Side-chain swaps in a minibinder for tryptophanyl-tRNA synthetase

The target is tryptophanyl-tRNA synthetase from Ignavibacteriota, possibly a single domain of it: MPYPKYEIFKDKSGKFRFRLFAGNAQIILQSQGYNSKEACMKGIQSVKKNAGNKERFVVEQAKNKKYYFNLVAGNKEVVGTSQMYASRDTLRKGVASVMRNAKSQVE

The starting binder is: MTRAERIRRLYEDFLMVLTEMERDFGLDDPGIEDFRALRIAGRFDRAALRRAARILREAARRALSSDMSRSERLYAYREILDFARRLRRFAR

In silico complex, binder last:
Amino acid sequence: MPYPKYEIFKDKSGKFRFRLFAGNAQIILQSQGYNSKEACMKGIQSVKKNAGNKERFVVEQAKNKKYYFNLVAGNKEVVGTSQMYASRDTLRKGVASVMRNAKSQVE
Amino acid sequence: MTRAERIRRLYEDFLMVLTEMERDFGLDDPGIEDFRALRIAGRFDRAALRRAARILREAARRALSSDMSRSERLYAYREILDFARRLRRFAR
């Protein structure tokens, strides 16, 4: 399946996670570990529901002083986390990329 | 799974771990930026994999003498070195 897309995979602990890939194959959002594939799929639907709302993107600064964001649901639960960005400007482009690509198909 | 798909999965898993170490432990090493700059996704030639493995082995060594806590330093060392060794095996 071509990019952009979601992929579901099992992490080292055997939990299910998803990644959202932009058209250039960059990982722009990653999930927590879910106990089942079905819960992971619900997480993807939560991204699609929430990514249209900029207020759901919460900016954080990492200990190494780079930036990242969390996409949260209405109940404030983190649905996905971005990779690291060197600046707020590149982070804003990452937010826009998630907003554009949230409707991608799951591989 | 093809060889390319196996390397891609390994790379993607490592990027997640690396992001967590930066976010939660404050890992900050110039070799990590050099590694990201290689952009080895979709290109898994022997030379690129060897270069990535060398860069990461040096970064793993530097993590042992960094400002992180002892447990964080050991975790970062082990995770980065394990990934570098796995890349090296694909590059033989």
């Amino acid at each position: 399946m071509p990019y952009p897309k979601y992929e579901i995979f099992k992490d080292k602990s055997g939990k299910f996670r998803f990644r959202l890939f932009a058209g250039n194959a960059q990982i722009i959002l990653q999930s927590q570990g879910y106990n089942s594939k079905e819960a992971c799929m619900k997480g993807i639907q939560s991204v699609k529901k929430n990514a249209g709302n900029k207020e759901r993107f919460v900016v954080e600064q990492a200990k190494n002083k780079k930036y990242y964001f969390n996409l949260v649901a209405g109940n404030k639960e983190v649905v996905g986390t971005s990779q690291m960005y060197a600046s707020r400007d590149t982070l804003r482009k990452g937010v826009a990329s998630v907003m554009r690509n949230a409707k991608s198909q799951v591989e | 799974m093809t060889r390319a798909e196996r390397i891609r999965r390994l790379y993607e898993d490592f990027l997640m771990v690396l992001t967590e170490m930066e976010r939660d432990f404050g890992l900050d090493d110039p070799g990590i930026e050099d590694f990201r700059a290689l952009r080895i996704a979709g290109r898994f030639d022997r030379a690129a994999l060897r270069r990535a493995a060398r860069i990461l082995r040096e970064a793993a060594r530097r993590a042992l003498s960094s400002d992180m806590s002892r447990s964080e330093r050991l975790y970062a060392y082990r995770e980065i070195l394990d990934f570098a060794r796995r890349l090296r095996r694909f590059a033989r």

None of these binders has been made or tested, and every structure and binding effect is a computed prediction.

1. What does D13N+E33Q+E72V do to the starting binder? The variant is predicted to bind far worse, so the starting design remains the running best. Binder D13 in helix 1 forms a salt bridge with target R19, and binder E33 in helix 2 forms one with target K66, while E72 in helix 4 has no steady partner. With all three acids neutralized, the binder has no reliable placement on the target. Lost charge pairing is a plausible cause, though no single swap can be blamed.

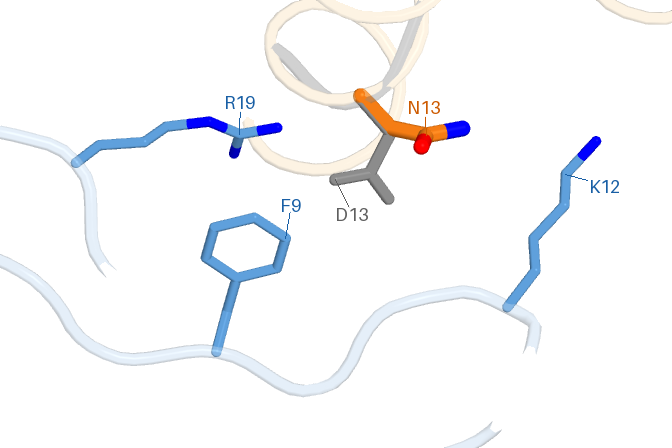
D13N near target F9, K12 and R19, with the variant laid onto the earlier pose, the old side chain gray, the new one orange and target residues blue. These views use one predicted model apiece and draw its polar contacts as dashes; only those that persist from model to model count as bonds in the text.

2. How does E12A fare, alone in helix 1? It is predicted to bind better and becomes the running best. The glutamate makes a salt bridge and a backbone hydrogen bond with target R19 and rests against target F21 and I27, but it also lies near the negative charge of target E7. Alanine fits against R19 and F21, and binder T19 gains contact with target Q83. Relief from repulsion or crowding seems to outweigh the lost salt bridge.

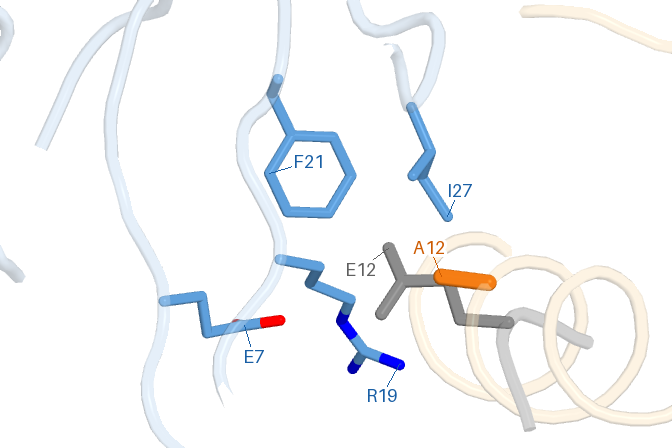
E12A with target E7, R19, F21 and I27.

3. What happens with E20M+F25P, both in helix 1? Predicted binding is far worse, and neither swap is kept. Binder E20 pairs with target R17, while binder F25 only grazes target K63. The variant settles into no dependable pose. Methionine cannot replace the salt bridge, and proline, which lacks a backbone amide hydrogen, may distort the end of the helix. Either could be responsible.

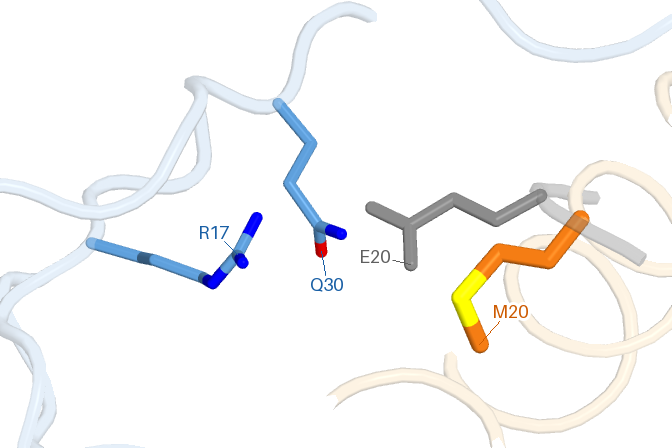
E20M with target R17 and Q30.

4. And F25E+G26V, where helix 1 runs into a loop? This pair is predicted to bind far worse and is dropped. Both original residues brush target K63, and the glycine also brushes target N64. Such light contacts do not explain why the variant cannot be placed reliably. The binder's own fold may need the phenylalanine's bulk, or a backbone turn that glycine makes more easily than valine.

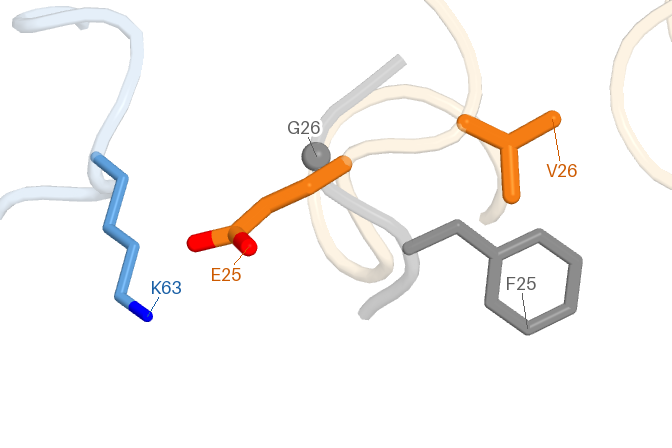
F25E+G26V beside target K63.

5. What comes of R23K+L27A+R36P? The variant is predicted to bind worse, leaving the running best unchanged. In helix 1, binder R23 lies against target Y68 and T81, whereas lysine keeps only Y68. Alanine at loop position 27 preserves the backbone hydrogen bond to target N64. Proline removes a positive charge near target K66 but may disturb helix 2. K66 trades binder E33 for D29 as its partner, and binder T19 and D28 lose contact with target Q83 and N64, respectively.

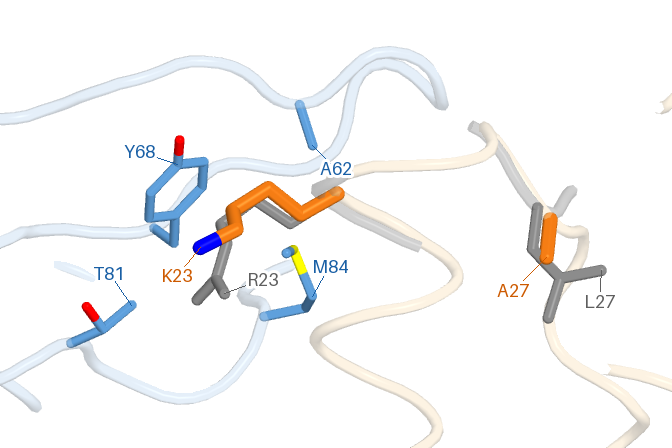
R23K+L27A with target A62, Y68, T81 and M84.

6. How does the binder respond to M16S+T19I in helix 1? It is predicted to bind better, and both swaps join E12A in the running best. Methionine lies against target F9 and Q30. Serine keeps the backbone hydrogen bond to Q30 and adds hydrogen bonds to target R19 and Q30. At binder position 19, isoleucine retains target Q83 and exchanges target M84 for I27, which binder L15 now also touches. The bridge from binder R9 to target E7 is lost. Both the new polar bonds and the nonpolar packing may contribute.

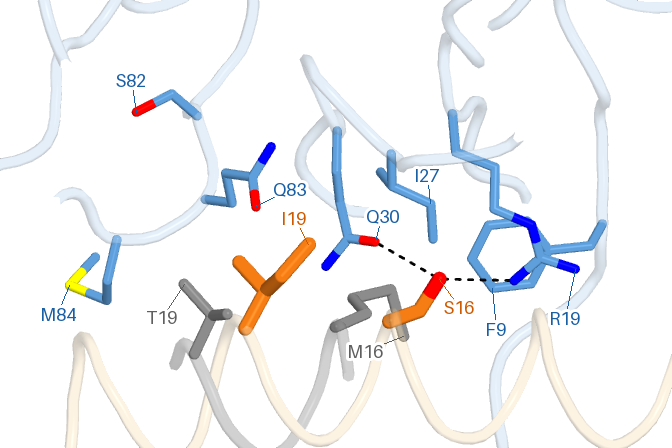
M16S+T19I with target F9, R19, I27, Q30, Q83 and M84.

7. What is the effect of L18Y+E22Q+S66G? Predicted binding is far better, so all three swaps enter the running best. In helix 1, glutamine at position 22 stays against target M84 but gives up the salt bridge to target K66. Neither binder position 18 in that helix nor position 66 in a loop steadily touches the target, before or after. Elsewhere, binder R9 gains salt bridges to target E7 and E107, while binder L15 and E33 lose target I27 and K66, respectively. The helix may sit more favorably, but the contacts do not reveal which swap matters.

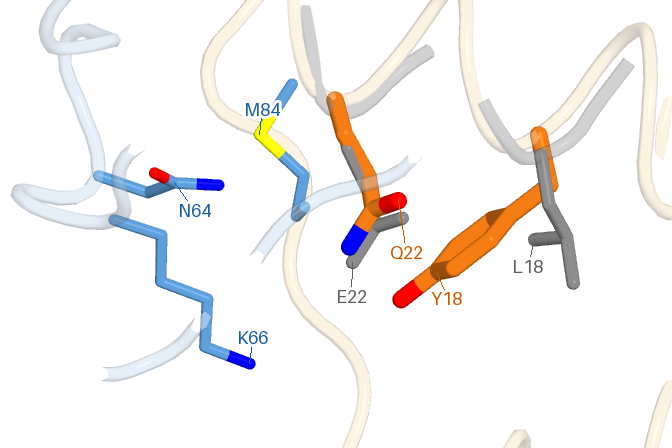
E22Q+L18Y with target N64, K66 and M84.

8. Where does R23Y+E79Y lead? The variant is predicted to bind far worse and is set aside. Binder R23 in helix 1 rests on target Y68 and hydrogen-bonds to target T81, while binder E79 in helix 4 pairs with target K12. With the tyrosines, no convincing pose emerges. A rigid ring may not reproduce arginine's flexible reach, and a neutral one cannot supply glutamate's charge.

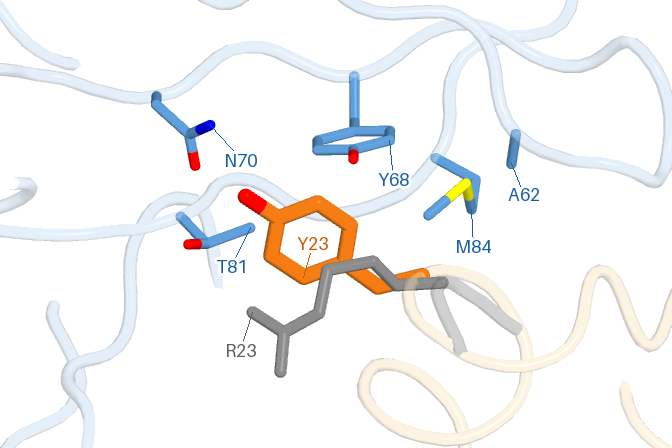
R23Y, laid onto the earlier pose, with target A62, Y68, N70, T81 and M84.

9. What about D13L+F25E in helix 1? The prediction is for far worse binding, and the running best stands. Leucine removes the acid that pairs with target R19, and glutamate replaces a ring that only skims target K63. The binder's placement becomes uncertain. The result echoes variants 1 and 4, but with both positions changed together their effects cannot be separated.

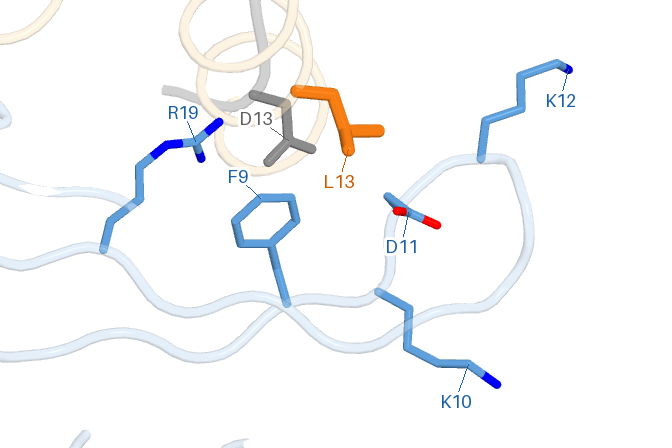
D13L with target F9, K10, D11, K12 and R19.

10. How does R9S+A12R+Q22E, all in helix 1, turn out? It is predicted to bind far worse and is not kept. Serine loses the salt bridges to target E7 and E107. The new arginine pairs with E7 and touches target F21, but brings a positive charge close to target R19. Binder E22 regains its bridge to target K66, while binder S16, D28 and R39 lose packing against target F9, K66 and F21, respectively. New salt bridges apparently do not make up for these disruptions.

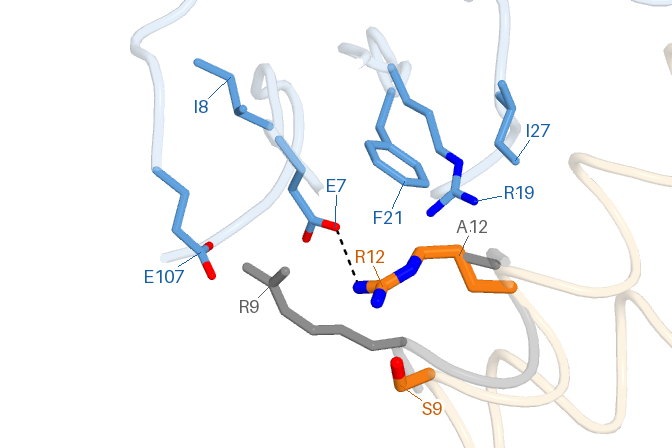
A12R+R9S with target E7, I8, R19, F21, I27 and E107.

11. What follows from D13G+R23N+R39Y? Binding is predicted to be far worse, so the swaps are discarded. In helix 1, glycine loses the salt bridge to target R19, and the shorter asparagine leaves target Y68 and scarcely reaches target T81. In helix 2, binder R39 lies against target F21 and hydrogen-bonds to target Y3 and the backbone of target A25; tyrosine holds only A25. Binder E20 also ends up near the like charge of target D11. Several anchors weaken at once, despite a new hydrogen bond from binder D28 to target N64.

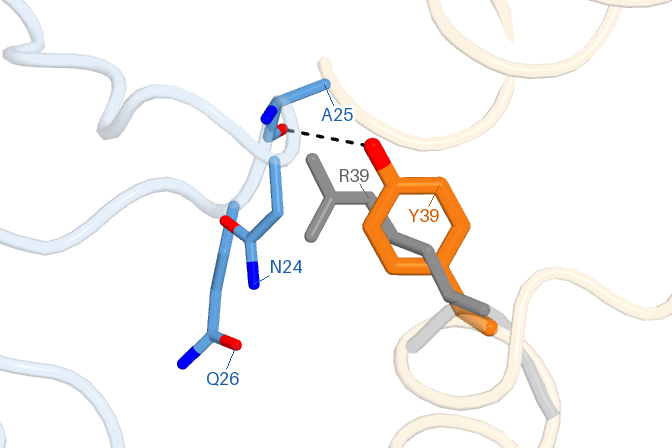
R39Y near target N24, A25 and Q26, with the old binder laid onto the new pose.

12. What does A12R do by itself? It is predicted to bind far worse, and alanine stays. In helix 1, binder A12 sits against target R19 and F21 and makes a backbone hydrogen bond to R19. With arginine there, the complex has no trustworthy arrangement. Since both glutamate and arginine fare worse than alanine, this spot probably favors a small, neutral residue: with target E7 and R19 both nearby, either charge meets its like.

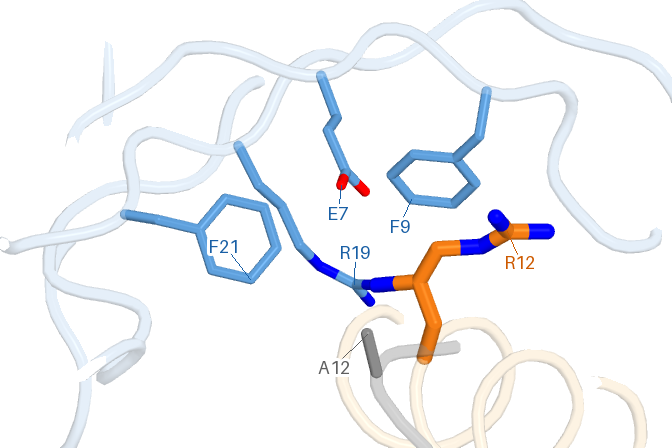
A12R with target E7, F9, R19 and F21.

13. How does D24W+R39L compare with the running best? The variant is predicted to bind far worse and does not replace it. Binder D24 in helix 1 has no steady partner, and tryptophan merely grazes target K63. Leucine in helix 2 loses arginine's hold on target Y3, F21 and A25. Binder D82 gains a salt bridge to target K12, but binder R9 loses one to target E107. Leucine's lack of side-chain hydrogen bonding is a likely factor, though the tryptophan may contribute.

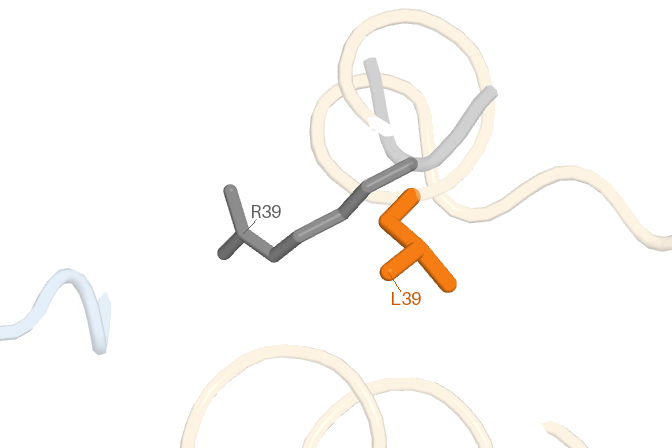
R39L, with the old binder laid onto the new pose and no target residue near enough to draw.

14. What results from R9S+F90L? Predicted binding is worse, and the pair is left behind. Serine in helix 1 gives up the salt bridges to target E7 and E107 and only brushes target R19. Binder position 90 in helix 4 has no steady target contact in either form. Binder A12, S16 and R39 also lose contacts with target R19, F9 and Y3, respectively. This suggests that binder R9 helps seat the helix, although an effect of F90L on the fold cannot be excluded.

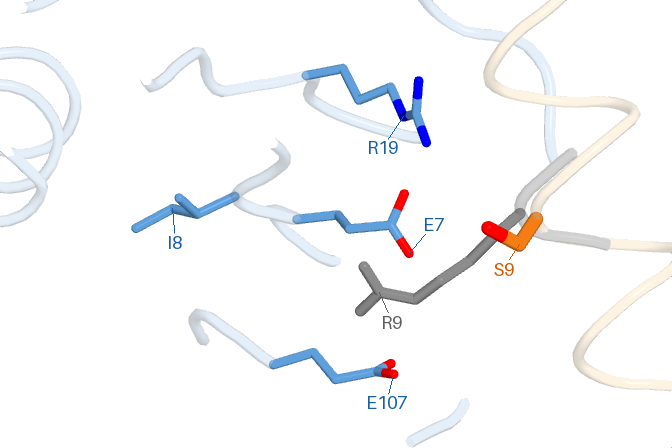
R9S with target E7, I8, R19 and E107.

15. What difference does D13E make in helix 1? The variant is predicted to bind far worse, so aspartate is retained. Glutamate has the same charge and just one more methylene group, yet the salt bridge to target R19 fades to a glancing contact. Binder A12 also loses its backbone hydrogen bond to R19, and binder R9 its bridge to target E107. The acid's exact reach seems to matter here, beyond its charge.

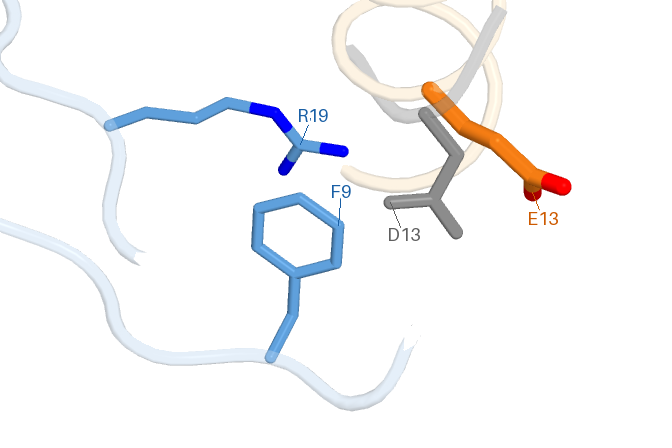
D13E with target F9 and R19.

16. How does Q22V+D28S do? It is predicted to bind far worse and is not carried forward. Valine in helix 1 still touches target M84. In the loop, serine stays against target N64 but loses aspartate's packing and salt bridge with target K66. Binder I19 leaves target I27, and binder R39 leaves target Y3 and F21. Binder R8 takes up Y3 but approaches the positive target K5. The lost bridge or valine's poor fit to a helical backbone could underlie these changes.

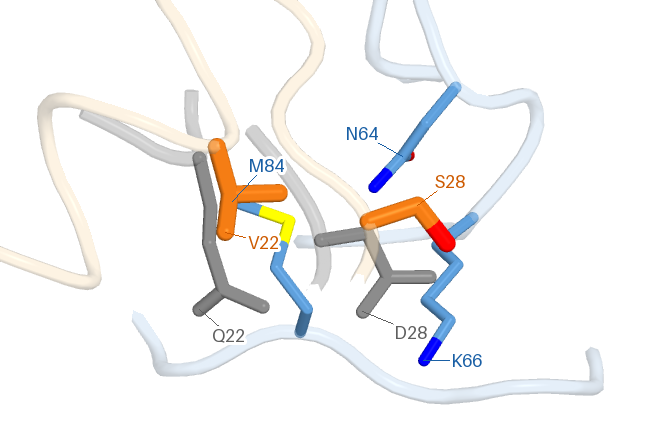
Q22V+D28S with target N64, K66 and M84.

17. What happens with S16Y+R39A? The prediction is for far worse binding, and the running best holds. Tyrosine in helix 1 lies against target F9, D11, R17 and Q30 but lacks serine's hydrogen bonds to target R19 and Q30. Alanine in helix 2 makes no steady target contact. The binder shifts, its Q22 gaining hydrogen bonds to target N64 as its R9 loses target E107 and its A12 loses target F21. The bulky ring, the missing arginine or both may displace it.

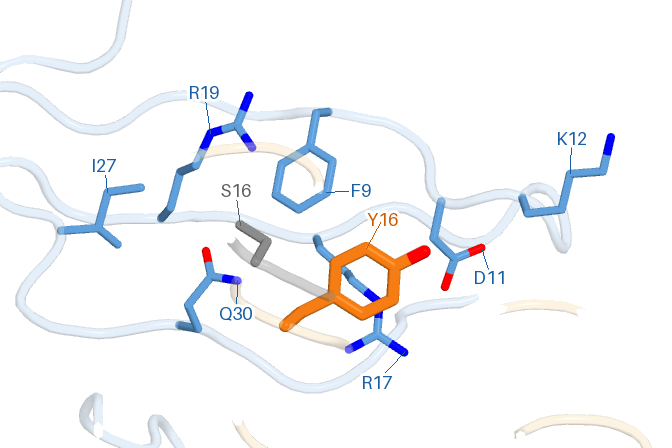
S16Y with target F9, D11, R17, R19 and Q30.

The best design overall is variant 7, which carries E12A+M16S+L18Y+T19I+E22Q+S66G and is predicted to bind far better than the start, with a confidently modelled interface. Its sequence is: MTRAERIRRLYADFLSVYIEMQRDFGLDDPGIEDFRALRIAGRFDRAALRRAARILREAARRALSGDMSRSERLYAYREILDFARRLRRFAR

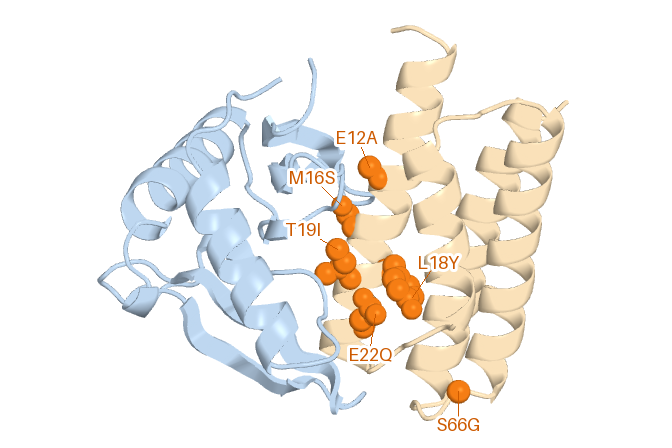
The whole final complex, with the target pale blue, the binder pale orange and side chains that differ from the start as orange spheres.

What, then, does this target want from a binder? The predictions favor a helix laid against its strands, with close attention to target R19. The clearest evidence, from single swaps, supports a small neutral alanine at binder position 12, against target R19 and F21, and aspartate at position 13 to pair with R19. Combined swaps support a small hydrogen-bonding serine at 16 for target R19 and Q30, a nonpolar isoleucine at 19 for target I27 and Q83, and a neutral glutamine at 22 beside target M84.

Around this center, the favored design has arginines at 9 for target E7 and E107, at 23 for target Y68 and T81, and at 39 for target Y3, F21 and A25. Its acids at 20, 28 and 79 meet target R17, K66 and K12, respectively, and its backbone at 27 bonds to target N64. None of these positions is changed alone, so their individual weights are uncertain.

The predictions disfavor a long charged residue at binder position 12 and even a slightly longer acid at 13. More tentatively, they argue against replacing those three arginines, putting proline in the helices or altering binder F25 and G26, where helix 1 turns into the loop.